# Variants of a nanobody against a bacterial NIPSNAP domain-containing protein

The target was a bacterial NIPSNAP domain-containing protein, or possibly one domain of it.

Target sequence: MNLRNILMDIHALEEDLIFFENKYGVRSETFYAVYSMGEEPEDDNWVLDFGEWGSVYKTWLVRQAEYRNEVQRIQQQTLTLNGLIQVIQSPVTQPIPA

Starting nanobody, numbered sequentially along the chain: DVQLQASGGGSVQAGGSLRLSCVASQNIPDDDLMGWYRQVPGSQRERVALIEKGRAITAGSVEGRFTISRDNAKNSIYLQMNNLKPEDSAVYYCRALYGGNYWGQGTQVTVSS

In silico complex, binder last:
Amino acid sequence: MNLRNILMDIHALEEDLIFFENKYGVRSETFYAVYSMGEEPEDDNWVLDFGEWGSVYKTWLVRQAEYRNEVQRIQQQTLTLNGLIQVIQSPVTQPIPA
Amino acid sequence: DVQLQASGGGSVQAGGSLRLSCVASQNIPDDDLMGWYRQVPGSQRERVALIEKGRAITAGSVEGRFTISRDNAKNSIYLQMNNLKPEDSAVYYCRALYGGNYWGQGTQVTVSS
């Protein structure tokens, strides 16, 4: 697994989240807190949106945690920003030590 | 990491049917969203059908014509497409939101009048 790929996925998910936030005028965290309690959409057109929005937000949380954990592991091996950036920008064929 | 492989596309005349398959490289729980999207070159990707916790939801433009289904024993989802129209021509992609955001490579569907 590559930190750069995790970051790209986070950004793609955030683009989806921003789209829904702009469309409905509600921040994703607020949407998810209410939606996860089982609220049924009032509009059939919202059913597809809310299903996707909820799953995207849940996935974004997982990727955020994964990125944070991986950075912490790398930081135990290098204490400089330059060293961290070099690990992140390495070719995809180099594994990151555990 | 999950790999998704979509297949079943092809050329068909209007009114015909096709069945798309998407095989995941590992088991994906029912609680996680899977779905079908489609894209015509130069246009935004369009949601076609989603499935989560056994609940299937289809876009209004294909309601009554397309059916999404899931076979957990085969780690697969399907899209049954009936009464195909030329406007259904697109590259069809499957997606899984399971600890990550995973996309298949796509399969081309071409509907001729």
């Amino acid at each position: 697994m590559n930190l750069r790929n995790i970051l790209m996925d986070i950004h793609a998910l955030e683009e989806d989240l921003i789209f829904f936030e702009n469309k409905y005028g509600v921040r994703s965290e607020t949407f998810y807190a209410v939606y996860s309690m089982g609220e049924e959409p009032e509009d059939d057109n919202w059913v597809l949106d809310f299903g996707e929005w909820g799953s995207v937000y849940k996935t974004w949380l997982v990727r955020q945690a994964e990125y944070r954990n991986e950075v912490q592991r790398i930081q135990q091996q290098t204490l400089t920003l330059n060293g961290l950036i070099q690990v992140i920008q390495s070719p995809v064929t180099q594994p990151i030590p555990a | 990491d999950v790999q998704l492989q979509a297949s079943g596309g092809g050329s068909v005349q209007a009114g015909g049917s096709l069945r798309l398959s998407c095989v995941a490289s590992q088991n994906i729980p029912d609680d996680d969203l899977m779905g079908w999207y489609r894209q015509v070159p130069g246009s935004q990707r369009e949601r076609v059908a989603l499935i989560e916790k056994g609940r299937a939801i289809t876009a209004g433009s294909v309601e009554g014509r397309f059916t999404i289904s899931r076979d957990n024993a085969k780690n697969s989802i399907y899209l049954q497409m009936n009464n195909l129209k030329p406007e259904d021509s697109a590259v069809y992609y499957c997606r899984a939101l399971y600890g990550g955001n995973y996309w298949g490579q796509g399969t081309q569907v071409t509907v001729s009048s």

Every structure and effect on binding described here came from computation rather than measurement.

## L50I

Against the target, L50I made for an essentially unchanged binder in the prediction. In the binder's CDR2 loop, Leu50 had rested against target Leu48. Isoleucine kept that hydrophobic contact and also reached target Gly51, while binder Arg47 stopped packing against target Asp49. With no net gain, the starting design remained the reference, the best design so far.

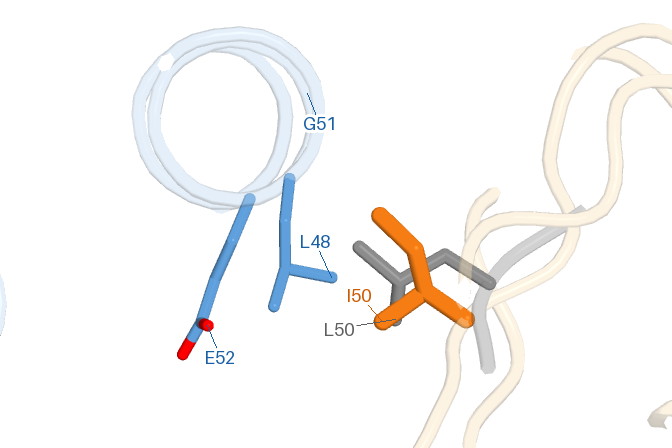
L50I beside target Leu48, Gly51 and Glu52, with the old side chain in gray, the new one in orange and target residues in blue. These views use one predicted model apiece and draw its polar contacts as dashes; the description keeps to bonds found in a majority of the models.

## L97G

The binder with L97G was expected to bind far less avidly than the reference. Leu97, in its CDR3 loop, had lain against Ser55, Val56 and Thr59 on a target helix. Glycine has no side chain to cover that patch, which may be why the variant could not be placed reliably on the target. Leucine stayed.

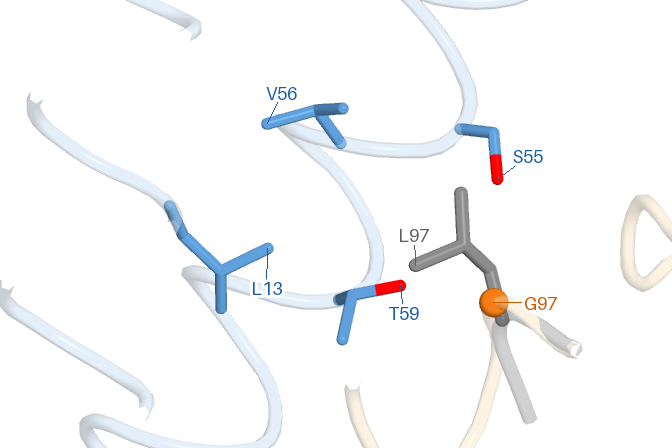
L97G with target Leu13, Ser55, Val56 and Thr59.

## L97N

Once L97N was introduced, the modelled interaction weakened sharply, and no dependable binding arrangement emerged. Asparagine is close to leucine in size, but its polar amide is a poor substitute for hydrocarbon next to target Val56. This suggested that the patch needed nonpolar surface as well as bulk. The edit was dropped.

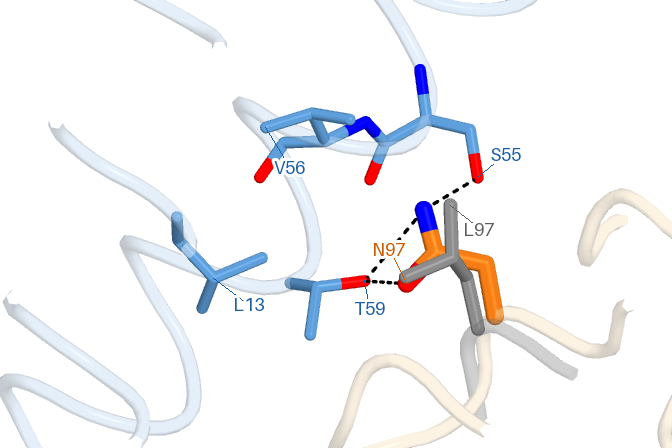
L97N with target Leu13, Ser55, Val56 and Thr59.

## D31S

The D31S variant's affinity was estimated to be close to that of the reference. This CDR1 position only grazed target Lys58, whether it held acidic aspartate or neutral serine. Elsewhere, binder Asn101 gained packing against target Asp9, and binder Tyr102 lost its hydrogen bond to target Arg63. The charge at position 31 seemed to matter little, and the reference stood.

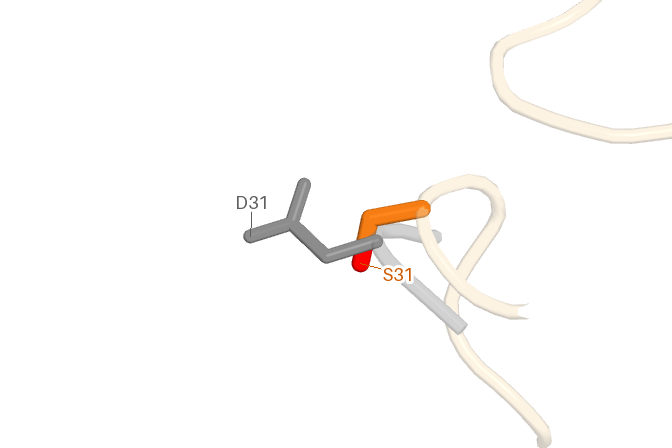
D31S, with no target residue near enough to be drawn.

## L97G and G100I

After L97G and G100I, the nanobody was predicted to bind far more loosely. Its Gly100, in CDR3, had only brushed target Asp9, Thr59 and Arg63, and the variant's placement was too uncertain to show what isoleucine did there. L97G alone had already caused a large drop, and adding a hydrophobic side chain nearby did not repair it. Neither edit was kept.

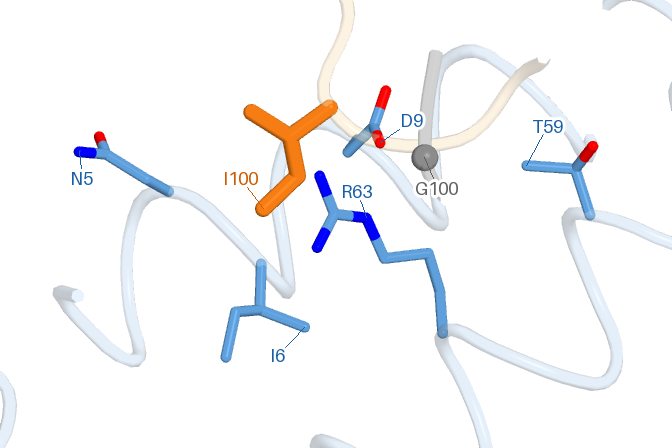
G100I, with the variant laid onto the earlier design's pose, near target Asn5, Ile6, Asp9, Thr59 and Arg63.

## T58S

Here T58S raised predicted binding, and the variant became the reference. Thr58, in the binder's CDR2, had made only glancing contact with target Leu48, and serine, smaller by a methyl group, had no consistent partner. However, binder Arg47 no longer sat close to target Lys23. Separating those positive charges may have helped, though any such effect was indirect.

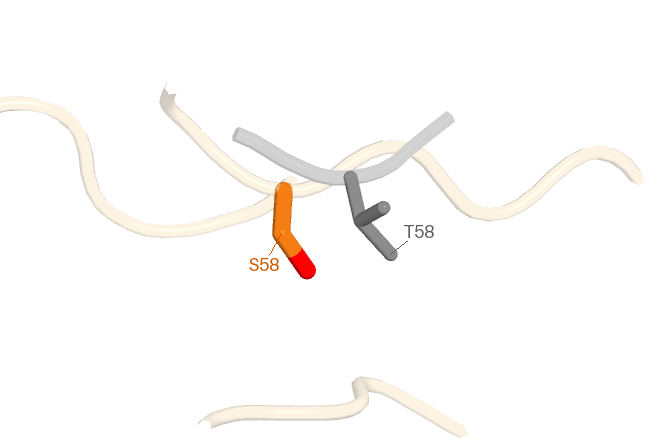
T58S, with no target residue close enough to appear.

## G99A and N101V

Together, G99A and N101V made for a worse predicted binder and were set aside. In CDR3, Ala99 gained a backbone hydrogen bond to target Arg63. Val101 kept the backbone bond to target Asp9 and the packing against Asp9 and Leu13, but could not supply asparagine's side-chain hydrogen bond.

Binder Leu97 also lost its packing against target Thr59, and binder Tyr102 its bond to Arg63. With both edits made at once, neither could be blamed alone.

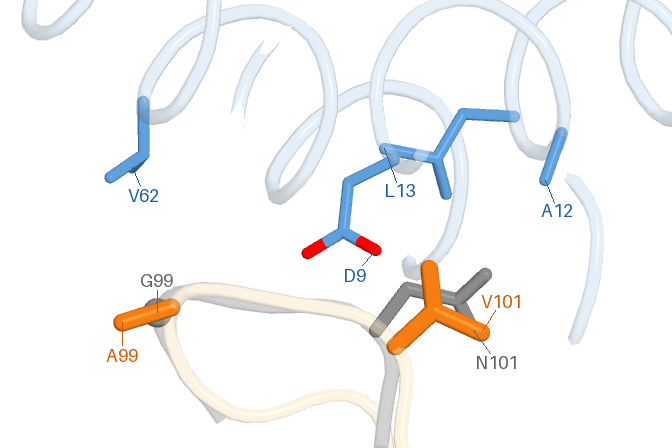
N101V and G99A with target Asp9, Ala12, Leu13 and Val62.

## D32N

The binder with D32N was expected to bind more avidly than the reference, and it took over that role. Asp32, in CDR1, had lightly touched target Lys58, whereas asparagine made no lasting contact. The contacts did not explain the gain. One possibility is that shedding a negative charge suited a target site rich in acidic residues, although D31S had brought no such benefit next door.

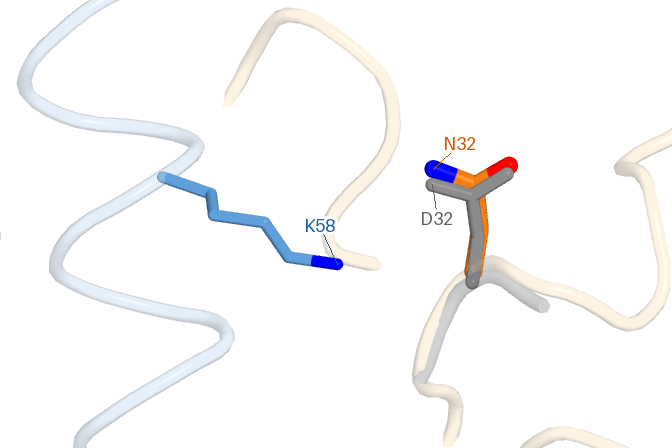
D32N near target Lys58.

## K53D and S58Y

Once K53D and S58Y were introduced into CDR2, the computed interaction weakened greatly, so both were discarded. Neither lysine nor aspartate at position 53 engaged the target steadily, and Tyr58, like serine, merely skimmed target Leu48.

Binder Arg47 gained packing against target Phe20 and Glu52 but again approached Lys23. That repulsion, or the charge reversal at position 53 against an acidic site, might have contributed, but the pair did not separate the causes.

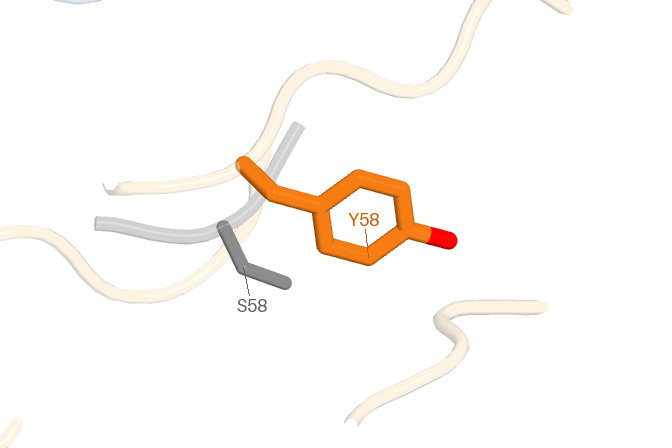
S58Y, with no target residue within drawing distance.

## N101Y

The N101Y variant's affinity was estimated to be far lower than that of the reference. Binder Asn101 had formed backbone and side-chain hydrogen bonds to target Asp9 while leaning on Leu13. With tyrosine, no trustworthy complex was obtained. The large ring may not have fitted where a compact amide did, and asparagine was retained.

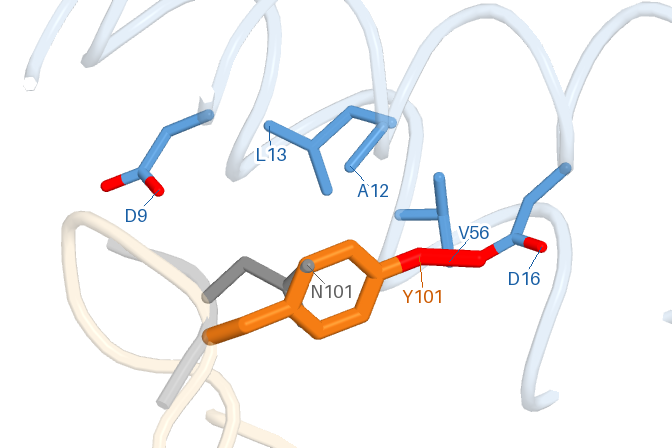
N101Y among target Asp9, Ala12, Leu13, Asp16 and Val56.

## L97N on the updated reference

After L97N, now in a design carrying T58S and D32N, the nanobody was again predicted to bind far more loosely. Leucine's packing against target Ser55, Val56 and Thr59 gave way to an uncertain placement. Gains elsewhere had apparently not made this hydrophobic contact dispensable, and the edit was rejected.

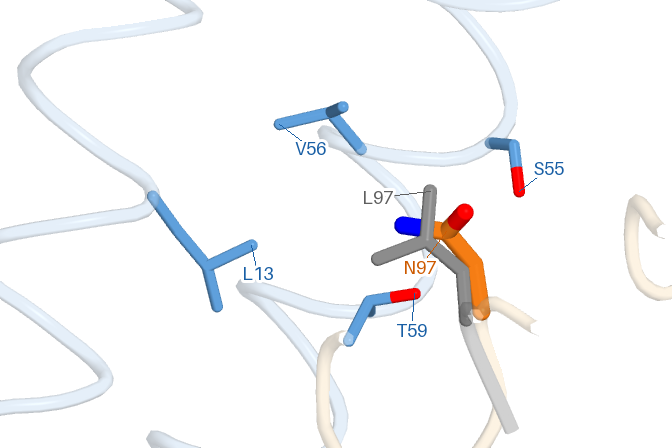
L97N beside target Leu13, Ser55, Val56 and Thr59.

## G99W

Here G99W lowered modelled binding and was not carried forward. In the current reference, binder Gly99 made a backbone hydrogen bond to target Arg63. Tryptophan lost it and, despite its size, only grazed Val62, Arg63 and Glu66.

Neighboring binder Tyr98 gained packing against target Lys58 and Val62 and a backbone bond to Thr59, while binder Tyr102 lost its bond to Arg63. The loop seemed to have adjusted to the bulky ring at a net cost.

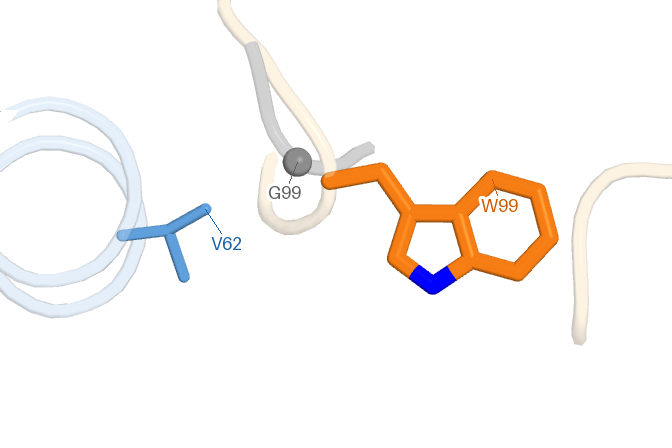
G99W next to target Val62.

## N101S

Against the target, N101S made for a worse binder in the calculations, and the reference was unchanged. Serine preserved the backbone bond to target Asp9 and the contact with Leu13, but the side-chain hydrogen bond disappeared, perhaps because serine was too short. Binder Arg47 also settled against target Phe20 and Glu52, near the like-charged Lys23. Being small and polar was evidently not enough to replace asparagine.

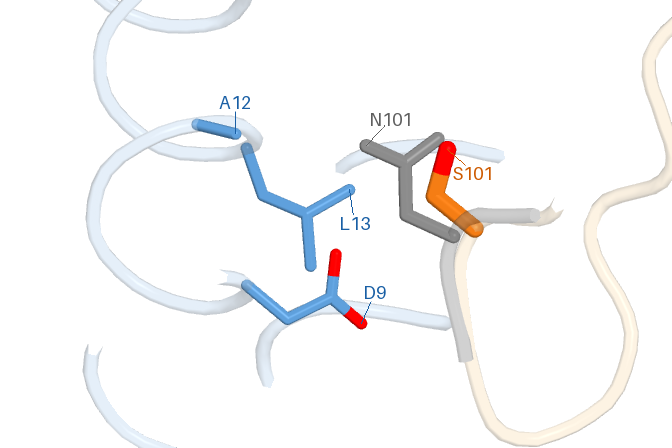
N101S with target Asp9, Ala12 and Leu13.

## E52L and I57M

The binder with E52L and I57M was expected to bind more avidly, and it became the new reference. In CDR2, the binder's Glu52 had hardly reached target Gly51 and Lys58, whereas leucine packed against Gly51. A helical glycine leaves exposed surface that a nonpolar side chain can cover. Met57 kept isoleucine's contacts with target Val47 and Leu48.

Binder Leu33 also gained contact with the target's own Glu52, while binder Arg47 lost packing against target Asp9. Better hydrophobic coverage was a plausible reason for the gain, but it belonged to the pair.

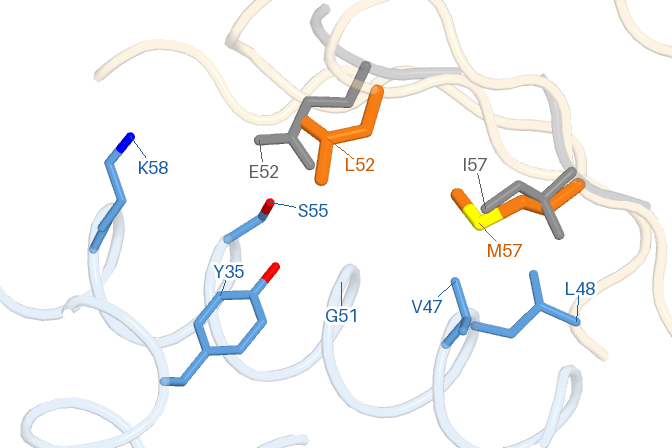
I57M and E52L with target Tyr35, Val47, Leu48, Gly51, Ser55 and Lys58.

## M57I and S58Y

Once M57I and S58Y were introduced, the predicted interaction weakened, and neither was adopted. Ile57 still lay against target Val47 and Leu48, and position 58 still only brushed Leu48. The differences lay elsewhere. Binder Arg47 lost a hydrogen bond to the backbone of target Leu48, packed against target Glu52 and approached Lys23, while binder Arg55 lost its packing against Val47.

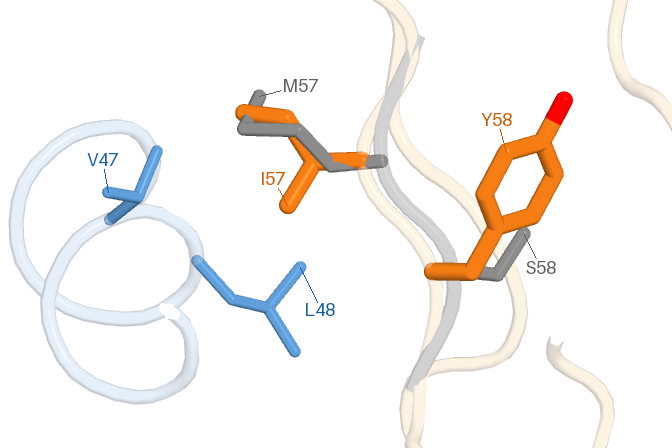
M57I and S58Y beside target Val47 and Leu48.

## S58Y

The S58Y variant's affinity was estimated to be lower than that of the reference, so tyrosine carried a cost even with Met57 present. The ring added nothing to serine's marginal contact with target Leu48. As in both earlier variants containing Tyr58, binder Arg47 packed against target Glu52 and came near Lys23, hinting at an indirect electrostatic penalty. Serine stayed.

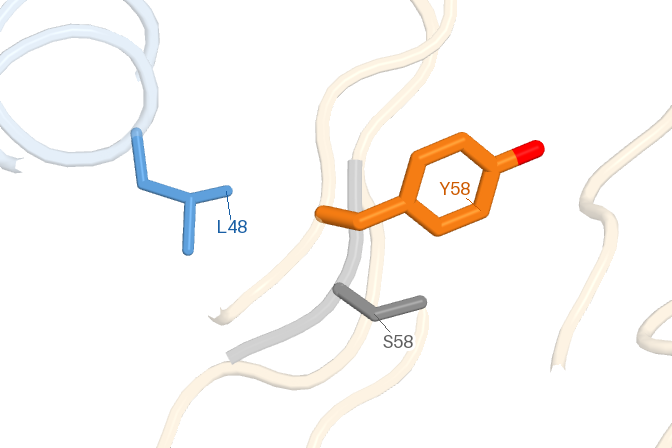
S58Y near target Leu48.

## L97S

After L97S, the nanobody was predicted to bind far more loosely, and the edit was dropped. No reliable arrangement replaced the one in which leucine covered target Ser55, Val56 and Thr59. Like glycine and asparagine, serine presumably offered too little nonpolar surface.

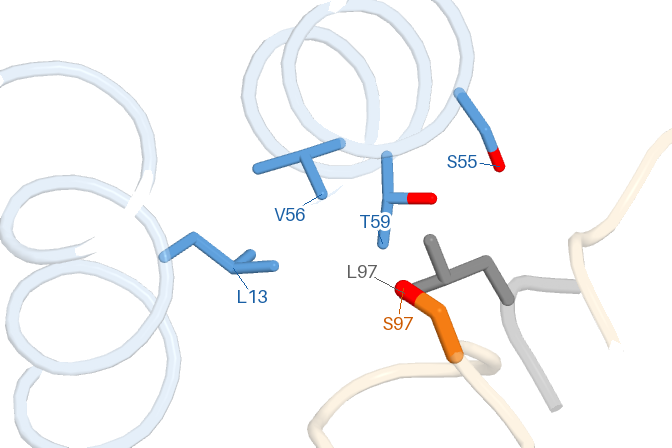
L97S with target Leu13, Ser55, Val56 and Thr59.

## The design with D32N, E52L, I57M and T58S

The best design overall carried D32N, E52L, I57M and T58S. Its predicted binding was far better than that of the start, and its interface was modelled with moderate confidence.

Final sequence: DVQLQASGGGSVQAGGSLRLSCVASQNIPDDNLMGWYRQVPGSQRERVALILKGRAMSAGSVEGRFTISRDNAKNSIYLQMNNLKPEDSAVYYCRALYGGNYWGQGTQVTVSS

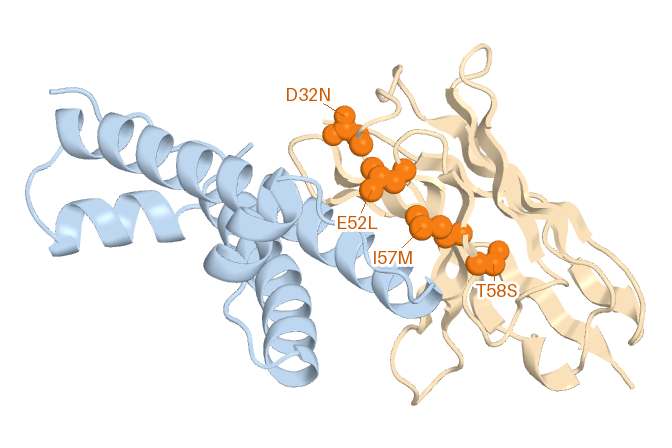
The final complex, with the target in pale blue, the binder in pale orange and side chains that differ from the start as orange spheres.

## What this target wants from a binder

In CDR3, the predictions most clearly favored hydrophobic Leu97 against target Ser55, Val56 and Thr59. They also favored asparagine over serine or tyrosine at position 101, beside target Asp9 and Leu13, although the final model retained only its backbone hydrogen bond and packing. Glycine was preferred to tryptophan at position 99.

The target's acidic residues were met by basic and polar partners, none of which was edited. Binder Arg47 formed salt bridges with target Asp49 and Glu52, binder Arg95 with target Asp16 and Glu52, and binder Tyr37 hydrogen-bonded to that same glutamate.

In CDR2, the predictions favored a nonpolar face over target Val47, Leu48 and Gly51, with leucine or isoleucine at binder position 50 and the Leu52 and Met57 pair. At the margins, they preferred small Ser58 and neutral Asn32. They argued against glycine or polar residues at 97, aromatic bulk at 58, 99 or 101 and, more tentatively, edits that brought binder Arg47 close to target Lys23.